Target, large ribosomal subunit protein uL6: MSRVGNRVLVVPAGVTVDISASNFVSVTGKLGKLERAFSPKVKITLQDNTLTTQRLNEEKATKQLHGTTNALLANMLKGVSEGFQINLEIKGVGYKAELKGNKLVVAAGYSHLVTLDIPSNVEVKVPKPVEISVKGIDKQAVGAFAAVVREIRKPNPYSGKGISYKGEKIRRKEGKTASK

Starting binder, a 125-residue nanobody: QVQLVESGGGSVQAGGSLRLSCAASGKTFSIKSMGWFRQAPGKEREGVAALVRGIDLTYYADSVKGRFTVSLDNAKNTVYLQMNSLKPEDTALYYCAAGNRYSLLNLNADDVNYWGQGTQVTVSA

Structure prediction before any mutation:
């Protein structure tokens, strides 16, 4: 039995939640503010410093929205209070990253450097040339930018080179036998 | 399922402007990226512009960079392509594209999960 939508979410200390009649939710904490409109098919209730979600009917689509709404609210609460961070690491001779102004510049074995503008809703740091840190209060934004960076040069199981999530296990393979 | 419906195509003189629209409907929550491809007669379909939902990150083909702008109205599930300083070589059938992954930013048609039917843009000298 799925219980994601039935979770009771505790509002962290220092976090303020505002819910409009149209299901527009504003969550403000020490790290910032997040806002989102949610489907009116899921009722969102703030009482006694807790958030709960209740689906208004038993349709399959509404059951999915119920779980998704609860999960997104949980992420908003954590984001504005603790934040989210994804760390990436780079392996390969000559592969490295560098910050130049509001741009992330990556050398990853191409004939050119790959340059990405850094979105306004994430913070990127390069503590070492082979380490990239992506931080922010919006879980989707942090995850999306980290994924874009990793997709510059995904880890190669044969050479071990590429950009990976820190702690990601990449098993090396000997060369592929053709279609066997 | 996701359905993509383009509009805003037409004919214009070189140097002119057009704005394409693409409304997405259906199970749009799965869409992570959206963009535009085009196909001129006798040529392969090529990527024009793409964006990621939820962050301010866009990609453009070199041939349109600085002239075209892709944007998203998330409330309406509608992606736009503002095309300025149009040239005769921009003449093509323009397709709206959506992907369930972020790799659509590579402007690779193989990463497209949903296609529109296309809208014609004709630029006369």
């Amino acid at each position: 039995m799925s219980r994601v939508g039935n979770r009771v979410l505790v509002v962290p200390a220092g976090v303020t939640v505002d819910i409009s009649a149209s299901n527009f939710v504003s969550v403000t904490g020490k790290l910032g503010k997040l806002e989102r409109a949610f489907s009116p098919k899921v009722k969102i209730t703030l009482q006694d410093n807790t958030l709960t979600t209740q689906r208004l009917n038993e349709e399959k689509a509404t059951k999915q929205l119920h779980g998704t709404t609860n999960a997104l609210l949980a992420n908003m609460l954590k984001g504005v209070s603790e934040g989210f961070q994804i760390n990436l690491e780079i392996k390969g001779v000559g592969y490295k990253a560098e910050l130049k102004g509001n741009k992330l510049v990556v050398a990853a074995g191409y004939s050119h450097l790959v340059t990405l503008d850094i979105p306004s809703n994430v913070e990127v740091k390069v503590p070492k040339p082979v380490e990239i840190s992506v931080k922010g209060i919006d879980k989707q934004a942090v995850g999306a930018f980290a994924a874009v960076v990793r997709e510059i040069r995904k880890p190669n199981p044969y050479s071990g080179k590429g950009i990976s999530y820190k702690g990601e296990k990449i098993r090396r393979k000997e060369g592929k036998t053709a279609s066997k | 399922q996701v359905q993509l419906v383009e509009s805003g195509g037409g004919s214009v003189q070189a140097g002119g402007s057009l704005r394409l629209s693409c409304a997405a409907s259906g199970k749009t929550f799965s869409i992570k990226s959206m963009g535009w491809f085009r196909q001129a007669p006798g040529k392969e379909r090529e990527g024009v512009a793409a964006l990621v939902r939820g962050i301010d990150l866009t990609y453009y083909a070199d041939s349109v960079k600085g002239r075209f702008t892709v944007s998203l109205d998330n409330a309406k599930n509608t992606v736009y392509l503002q095309m300025n300083s149009l040239k005769p070589e921009d003449t093509a059938l323009y397709y709206c594209a959506a992907g369930n992954r972020y790799s659509l930013l590579n402007l690779n048609a193989d990463d497209v999960n949903y296609w529109g039917q296309g809208t014609q843009v004709t630029v006369s000298a």

The site on uL6 comprises Gln140, Ala141, Ala144, Phe145, Ala147, Val148, Glu151 and Ile152 in helical structure, Val114, Leu116 and Asp117 in strand, and Tyr110, Pro119 and Lys154 in loops. Residues are numbered sequentially along each chain, not by an antibody scheme, and every change is in the binder. All structures, and all judgments of whether binding rises, falls or holds, are computed rather than measured.

The starting nanobody has no reliable placement on uL6, so its contacts are unknown. Would swapping it for a candidate with I55F and D56N in CDR2 and Y102L in CDR3 be an improvement?

No, a setback is predicted, and the starting design stays. The candidate cannot be placed reliably either, so no contact explains the result or singles out one change.

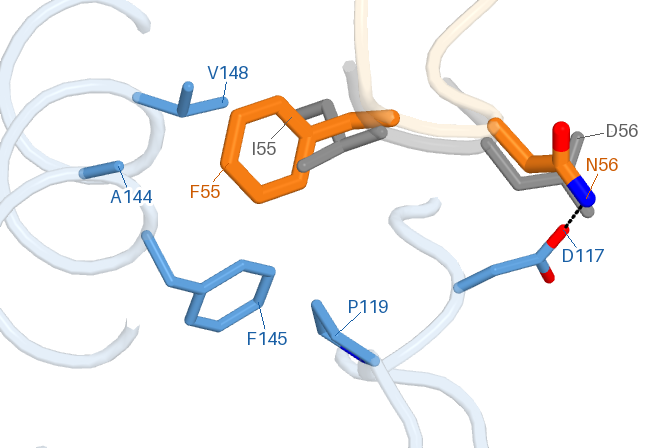
I55F and D56N near target Asp117, Pro119, Ala144, Phe145 and Val148, with the old binder laid onto the new pose, old side chains gray, new ones orange and target residues blue. These views use one predicted model apiece and draw its polar contacts as dashes; the text follows the consensus of the predictions, so the two can differ.

Leu105 in CDR3 likewise has no known partner. Is it true or false that L105I strengthens binding?

True, predicted binding improves, and L105I is carried forward. The nanobody now settles into a definite position, although Ile105 makes no lasting contact that would explain the gain.

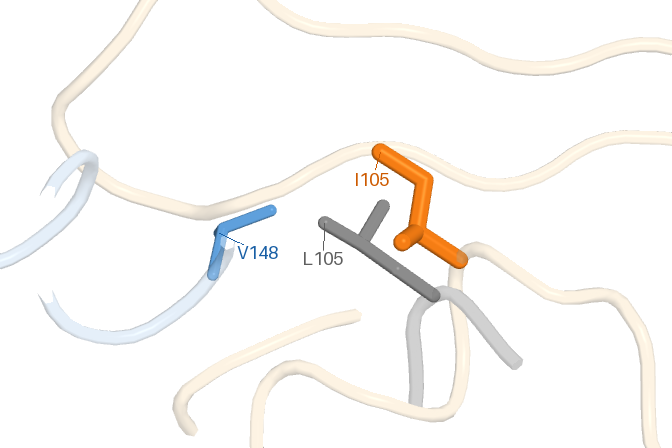
L105I beside target Val148.

In CDR3, Ser103 has a backbone hydrogen bond with target Glu151, while Gly99 and Asn106 have no regular partners on uL6. Would a candidate with G99R, S103R and N106D outcompete the best design so far?

Yes, it is predicted to win by a wide margin, and all three changes are kept. Arg103 hydrogen-bonds to the backbone of target Glu151, and binder Ile105 now rests against target Tyr110, Val114 and Ile152. Arg99 and Asp106 form no persistent target contacts. The loop appears better seated, but this candidate alone cannot apportion the credit.

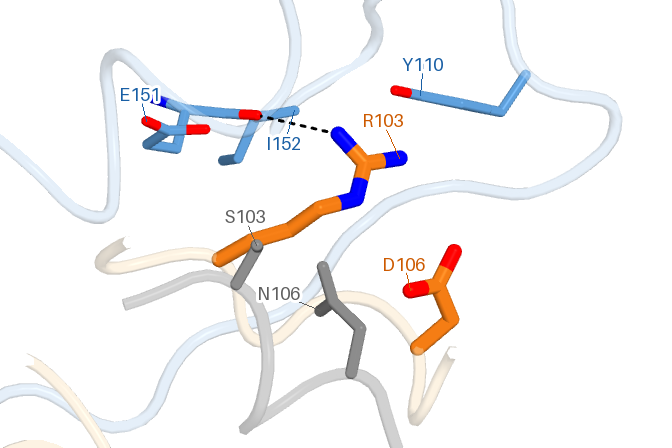
S103R and N106D with target Tyr110, Glu151 and Ile152.

Val112 in CDR3 has no consistent contact with the target. What would you predict V112I does to complex formation?

It is predicted to leave complex formation about the same, so valine stays. Isoleucine finds no partner either, and its extra carbon presumably adds nothing to the interface.

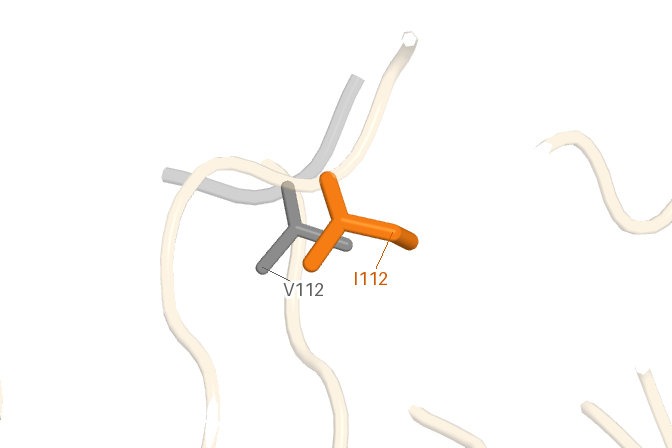
V112I, with no target residue close enough to draw.

Arg103 in CDR3 donates a hydrogen bond to the backbone of target Glu151. What happens to binding with R103I?

It is predicted to fall sharply, and arginine stays. Ile103 keeps no hold on the target. Its side chain cannot donate a hydrogen bond, which probably accounts for some of the loss.

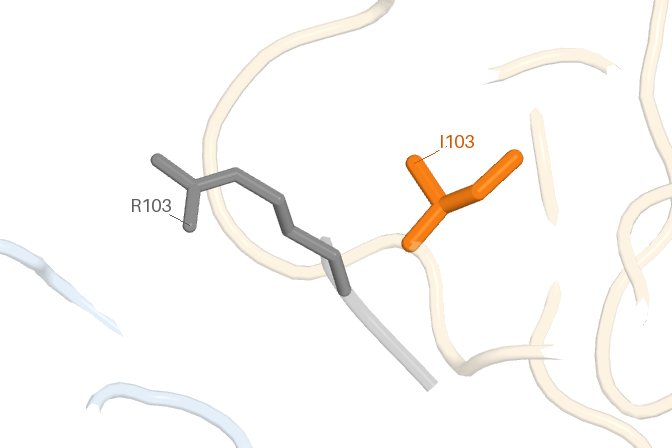
R103I, with the old binder laid onto the new pose and no target residue near enough to draw.

Asp56 in CDR2 only grazes target Pro119. Would trading the best design so far for the D56S candidate be a step up?

No, the prediction is a sideways move, and aspartate remains. Serine brushes the same proline just as lightly, suggesting that the negative charge matters little here.

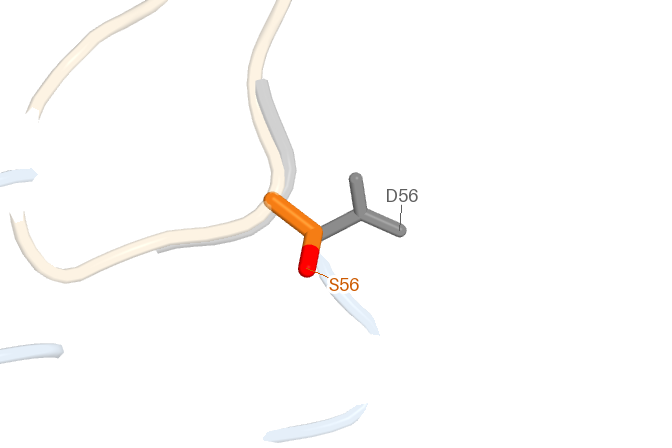
D56S, with no target residue within drawing range.

Is it true or false that D56W, at that same CDR2 aspartate skimming target Pro119, strengthens binding?

False; modelled binding weakens, and the change is dropped. Trp56 finds no stable contact, and its binder neighbour Ile55 loses its packing against target Pro119. Since serine is tolerated, the likely trouble is a bulky ring disturbing the loop.

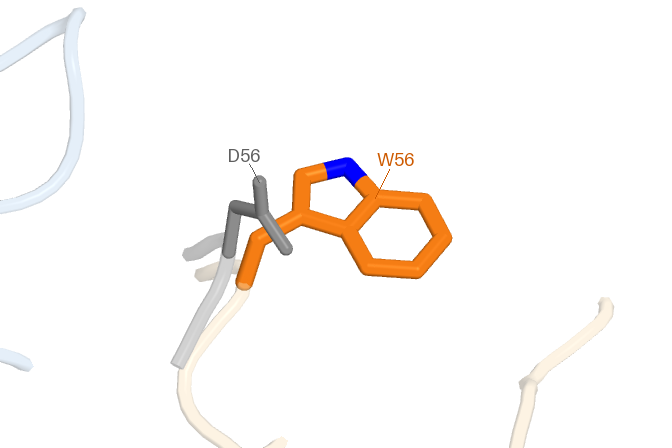
D56W, with no target residue near enough to show.

R103L puts leucine in place of the CDR3 arginine that bonds to the backbone of target Glu151. Would this candidate outcompete the best design so far?

No, it is expected to lose heavily and is set aside. Leu103 only brushes target Val148 and Glu151, and binder Ile105 comes away from target Tyr110. Binder Tyr102 gains a backbone hydrogen bond with target Glu151, apparently too little to replace what the long, polar arginine supplies.

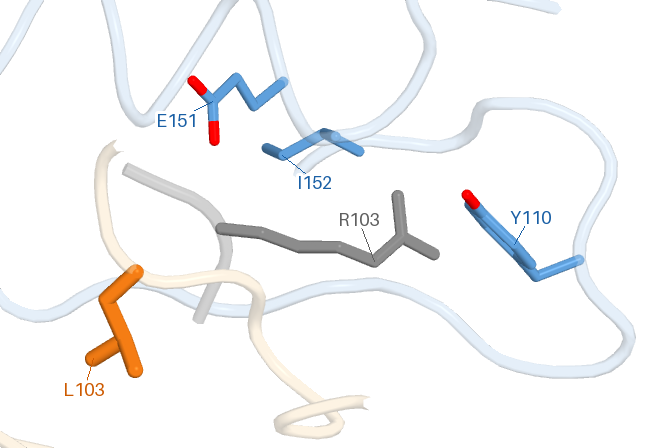
R103L with target Tyr110, Glu151 and Ile152.

How would you expect complex formation to respond to R103H, which exchanges that arginine, hydrogen-bonded to target Glu151, for a polar ring?

Complex formation is predicted to be strongly disfavoured, so arginine is retained. His103 lies against target Glu151, and binder Tyr102 again gains a backbone hydrogen bond there. However, binder Arg101 loses its salt bridge to that glutamate, and binder Ile105 loses target Tyr110. Histidine, shorter and mostly uncharged, seems unable to hold the loop as arginine does.

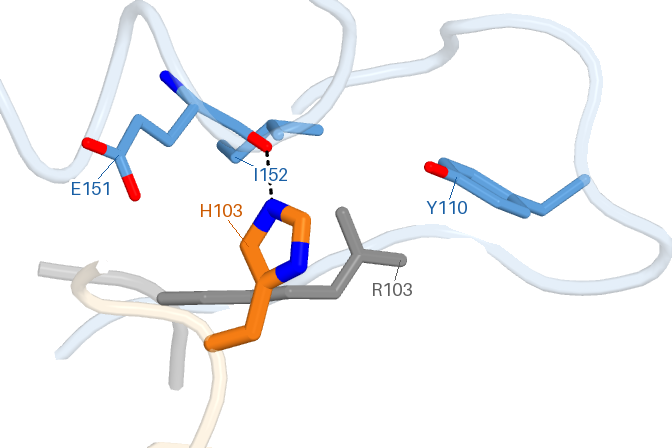
R103H with target Tyr110, Glu151 and Ile152.

Ile105 in CDR3 nestles against target Tyr110, Val114 and Ile152. What happens to binding when I105L restores the original leucine?

Computed binding goes down, so isoleucine stays. Leucine meets the same target residues, so the contacts do not explain the difference. Isoleucine branches closer to the backbone, which may fit this hydrophobic patch better or steady the loop.

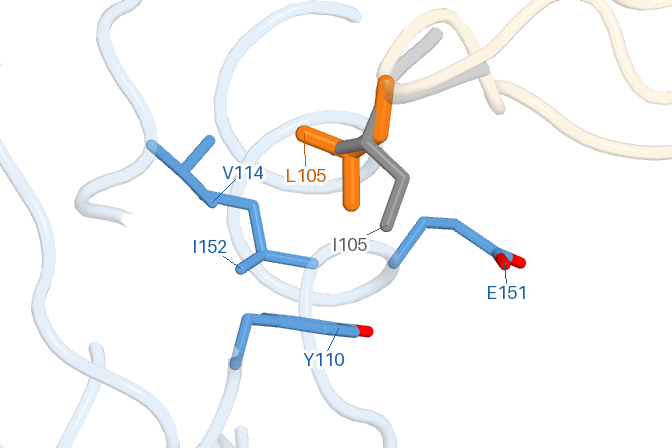
I105L with target Tyr110, Val114, Glu151 and Ile152.

R103S returns the CDR3 arginine bonded to the backbone of target Glu151 to its original serine. Would this swap improve on the best design so far?

No, a large setback is predicted, and Arg103 stays. Serine scarcely reaches target Glu151, and binder Ile105 parts from target Tyr110 and Val114. Because binder Arg99 and Asp106 are still present, this candidate isolates the value of Arg103. Its reach, charge and hydrogen bonding probably help seat the loop, a combination that isoleucine, leucine, histidine and serine all lack.

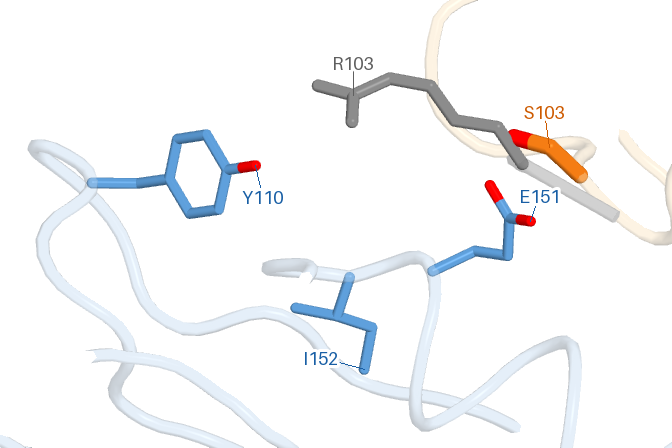
R103S with target Tyr110, Glu151 and Ile152.

In CDR2, Gly54 skims target Asn121, Gln140 and Ala141, and Leu57 leans on target Phe145 and Val148. In CDR3, Tyr102 covers target Ala144, Ala147 and Val148. Is it true or false that G54S, L57R and Y102A together strengthen binding?

False; predicted binding is much weaker, and none is kept. The nanobody no longer has a dependable position on uL6. Putting a charge against a hydrophobic surface and removing an aromatic ring could each hurt, but the three effects cannot be separated.

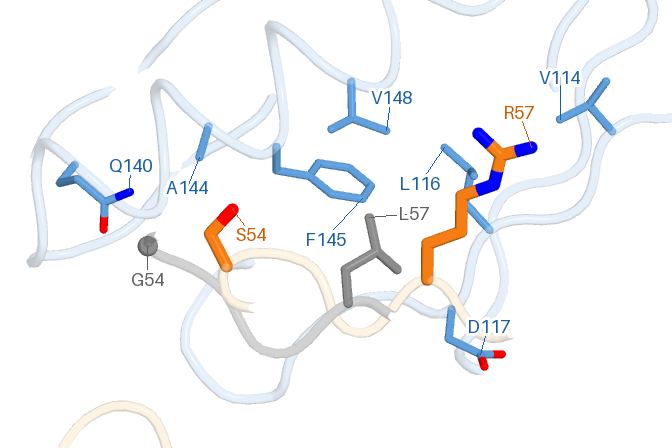
L57R and G54S with target residues including Leu116, Gln140, Phe145 and Val148.

Would a candidate with only G54R, at the CDR2 glycine lightly touching target Asn121, Gln140 and Ala141, outcompete the best design so far?

No, it is predicted to lose by a long way, and glycine stays. Arg54 retains only a faint contact with target Gln140. A long, charged side chain may be costly to accommodate here without a salt bridge to repay it.

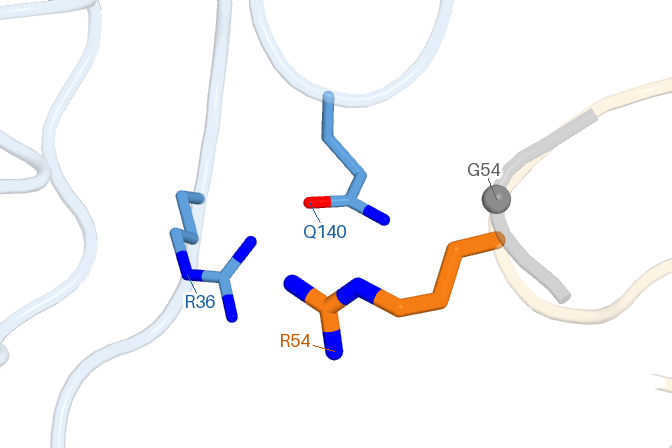
G54R with target Arg36 and Gln140.

Leu104 in CDR3 makes no sustained contact with uL6. What outcome would you predict for L104I?

Complex formation is predicted to be favoured, and this candidate becomes the best design so far. Ile104 lightly touches target Leu116 and Val148, while binder Arg103 now also presses against target Glu151. The altered branching may help by adjusting how the loop lies.

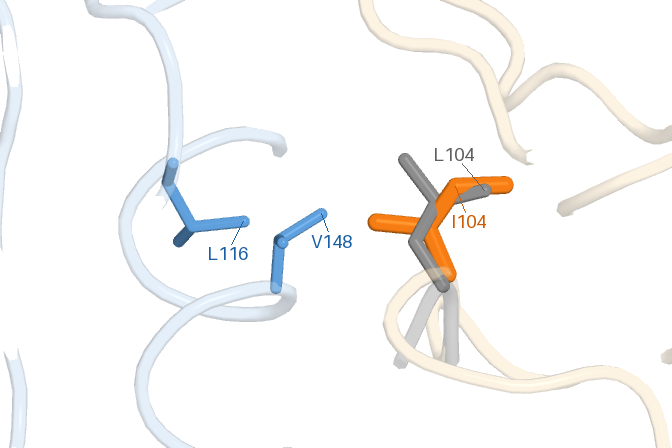
L104I with target Leu116 and Val148.

Gly54 in CDR2 now just brushes target Gln140 and Ala141. What happens to binding with G54I?

It is predicted to stay about level, so the change is not adopted. Ile54 fits against target Gln140 and Ala144, and binder Leu57 gains contact with target Asp117, but binder Val52 loses target Val148. The gains and loss plausibly cancel. Evidently a side chain can fit here, so arginine's difficulty may be its charge or length.

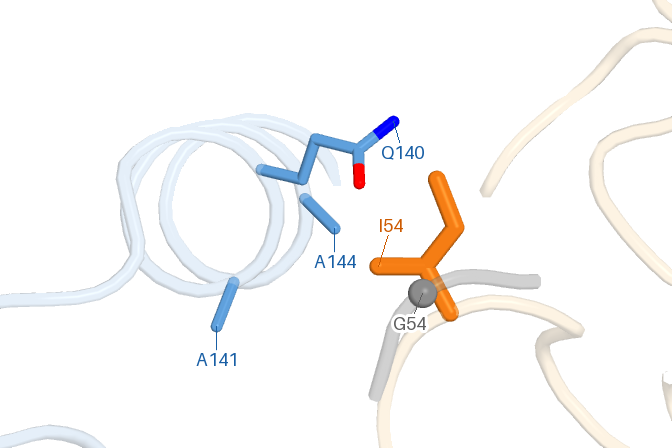
G54I with target Gln140, Ala141 and Ala144.

The best design overall carries G99R, S103R, L104I, L105I and N106D. It has a confidently modelled interface and is predicted to bind far better than the start.

Its sequence: QVQLVESGGGSVQAGGSLRLSCAASGKTFSIKSMGWFRQAPGKEREGVAALVRGIDLTYYADSVKGRFTVSLDNAKNTVYLQMNSLKPEDTALYYCAARNRYRIIDLNADDVNYWGQGTQVTVSA

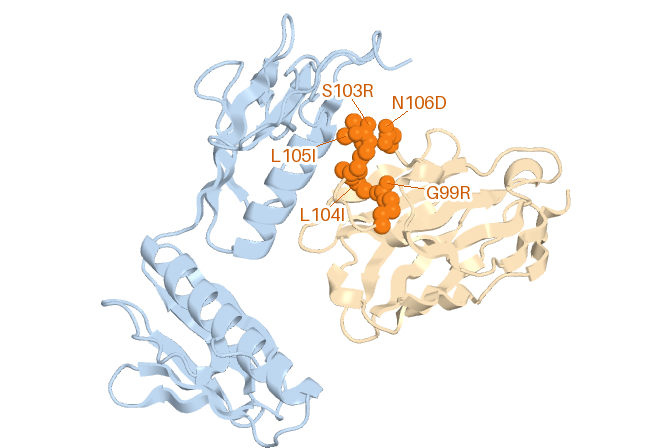
The whole final complex, with the target pale blue, the binder pale orange and side chains that differ from the start as orange spheres.

What, then, does uL6 want from a binder?

The predictions favour hydrophobic cover for its helical face. In CDR2, Val52 meets target Val148, Ile55 meets target Pro119, Ala141, Ala144 and Phe145, and Leu57 meets target Pro119, Phe145 and Val148. From CDR3, the aromatic Tyr102 lies over target Ala144, Ala147 and Val148.

Beside that surface they favour arginine at binder position 103, hydrogen-bonded to target Tyr110 and the backbone of target Glu151. Binder Arg101 adds a salt bridge to that glutamate, though it sits near the like charge of target Lys154. Isoleucine is preferred to leucine at binder positions 104 and 105, the latter resting on target Tyr110, Val114 and Ile152.

In the binder, the predictions argue against shorter, uncharged replacements for Arg103, arginine at 54, tryptophan at 56, and the combined changes that disturb CDR2 and Tyr102 together. Serine at 56 and isoleucine at 54 or 112 appear tolerated but bring no predicted gain.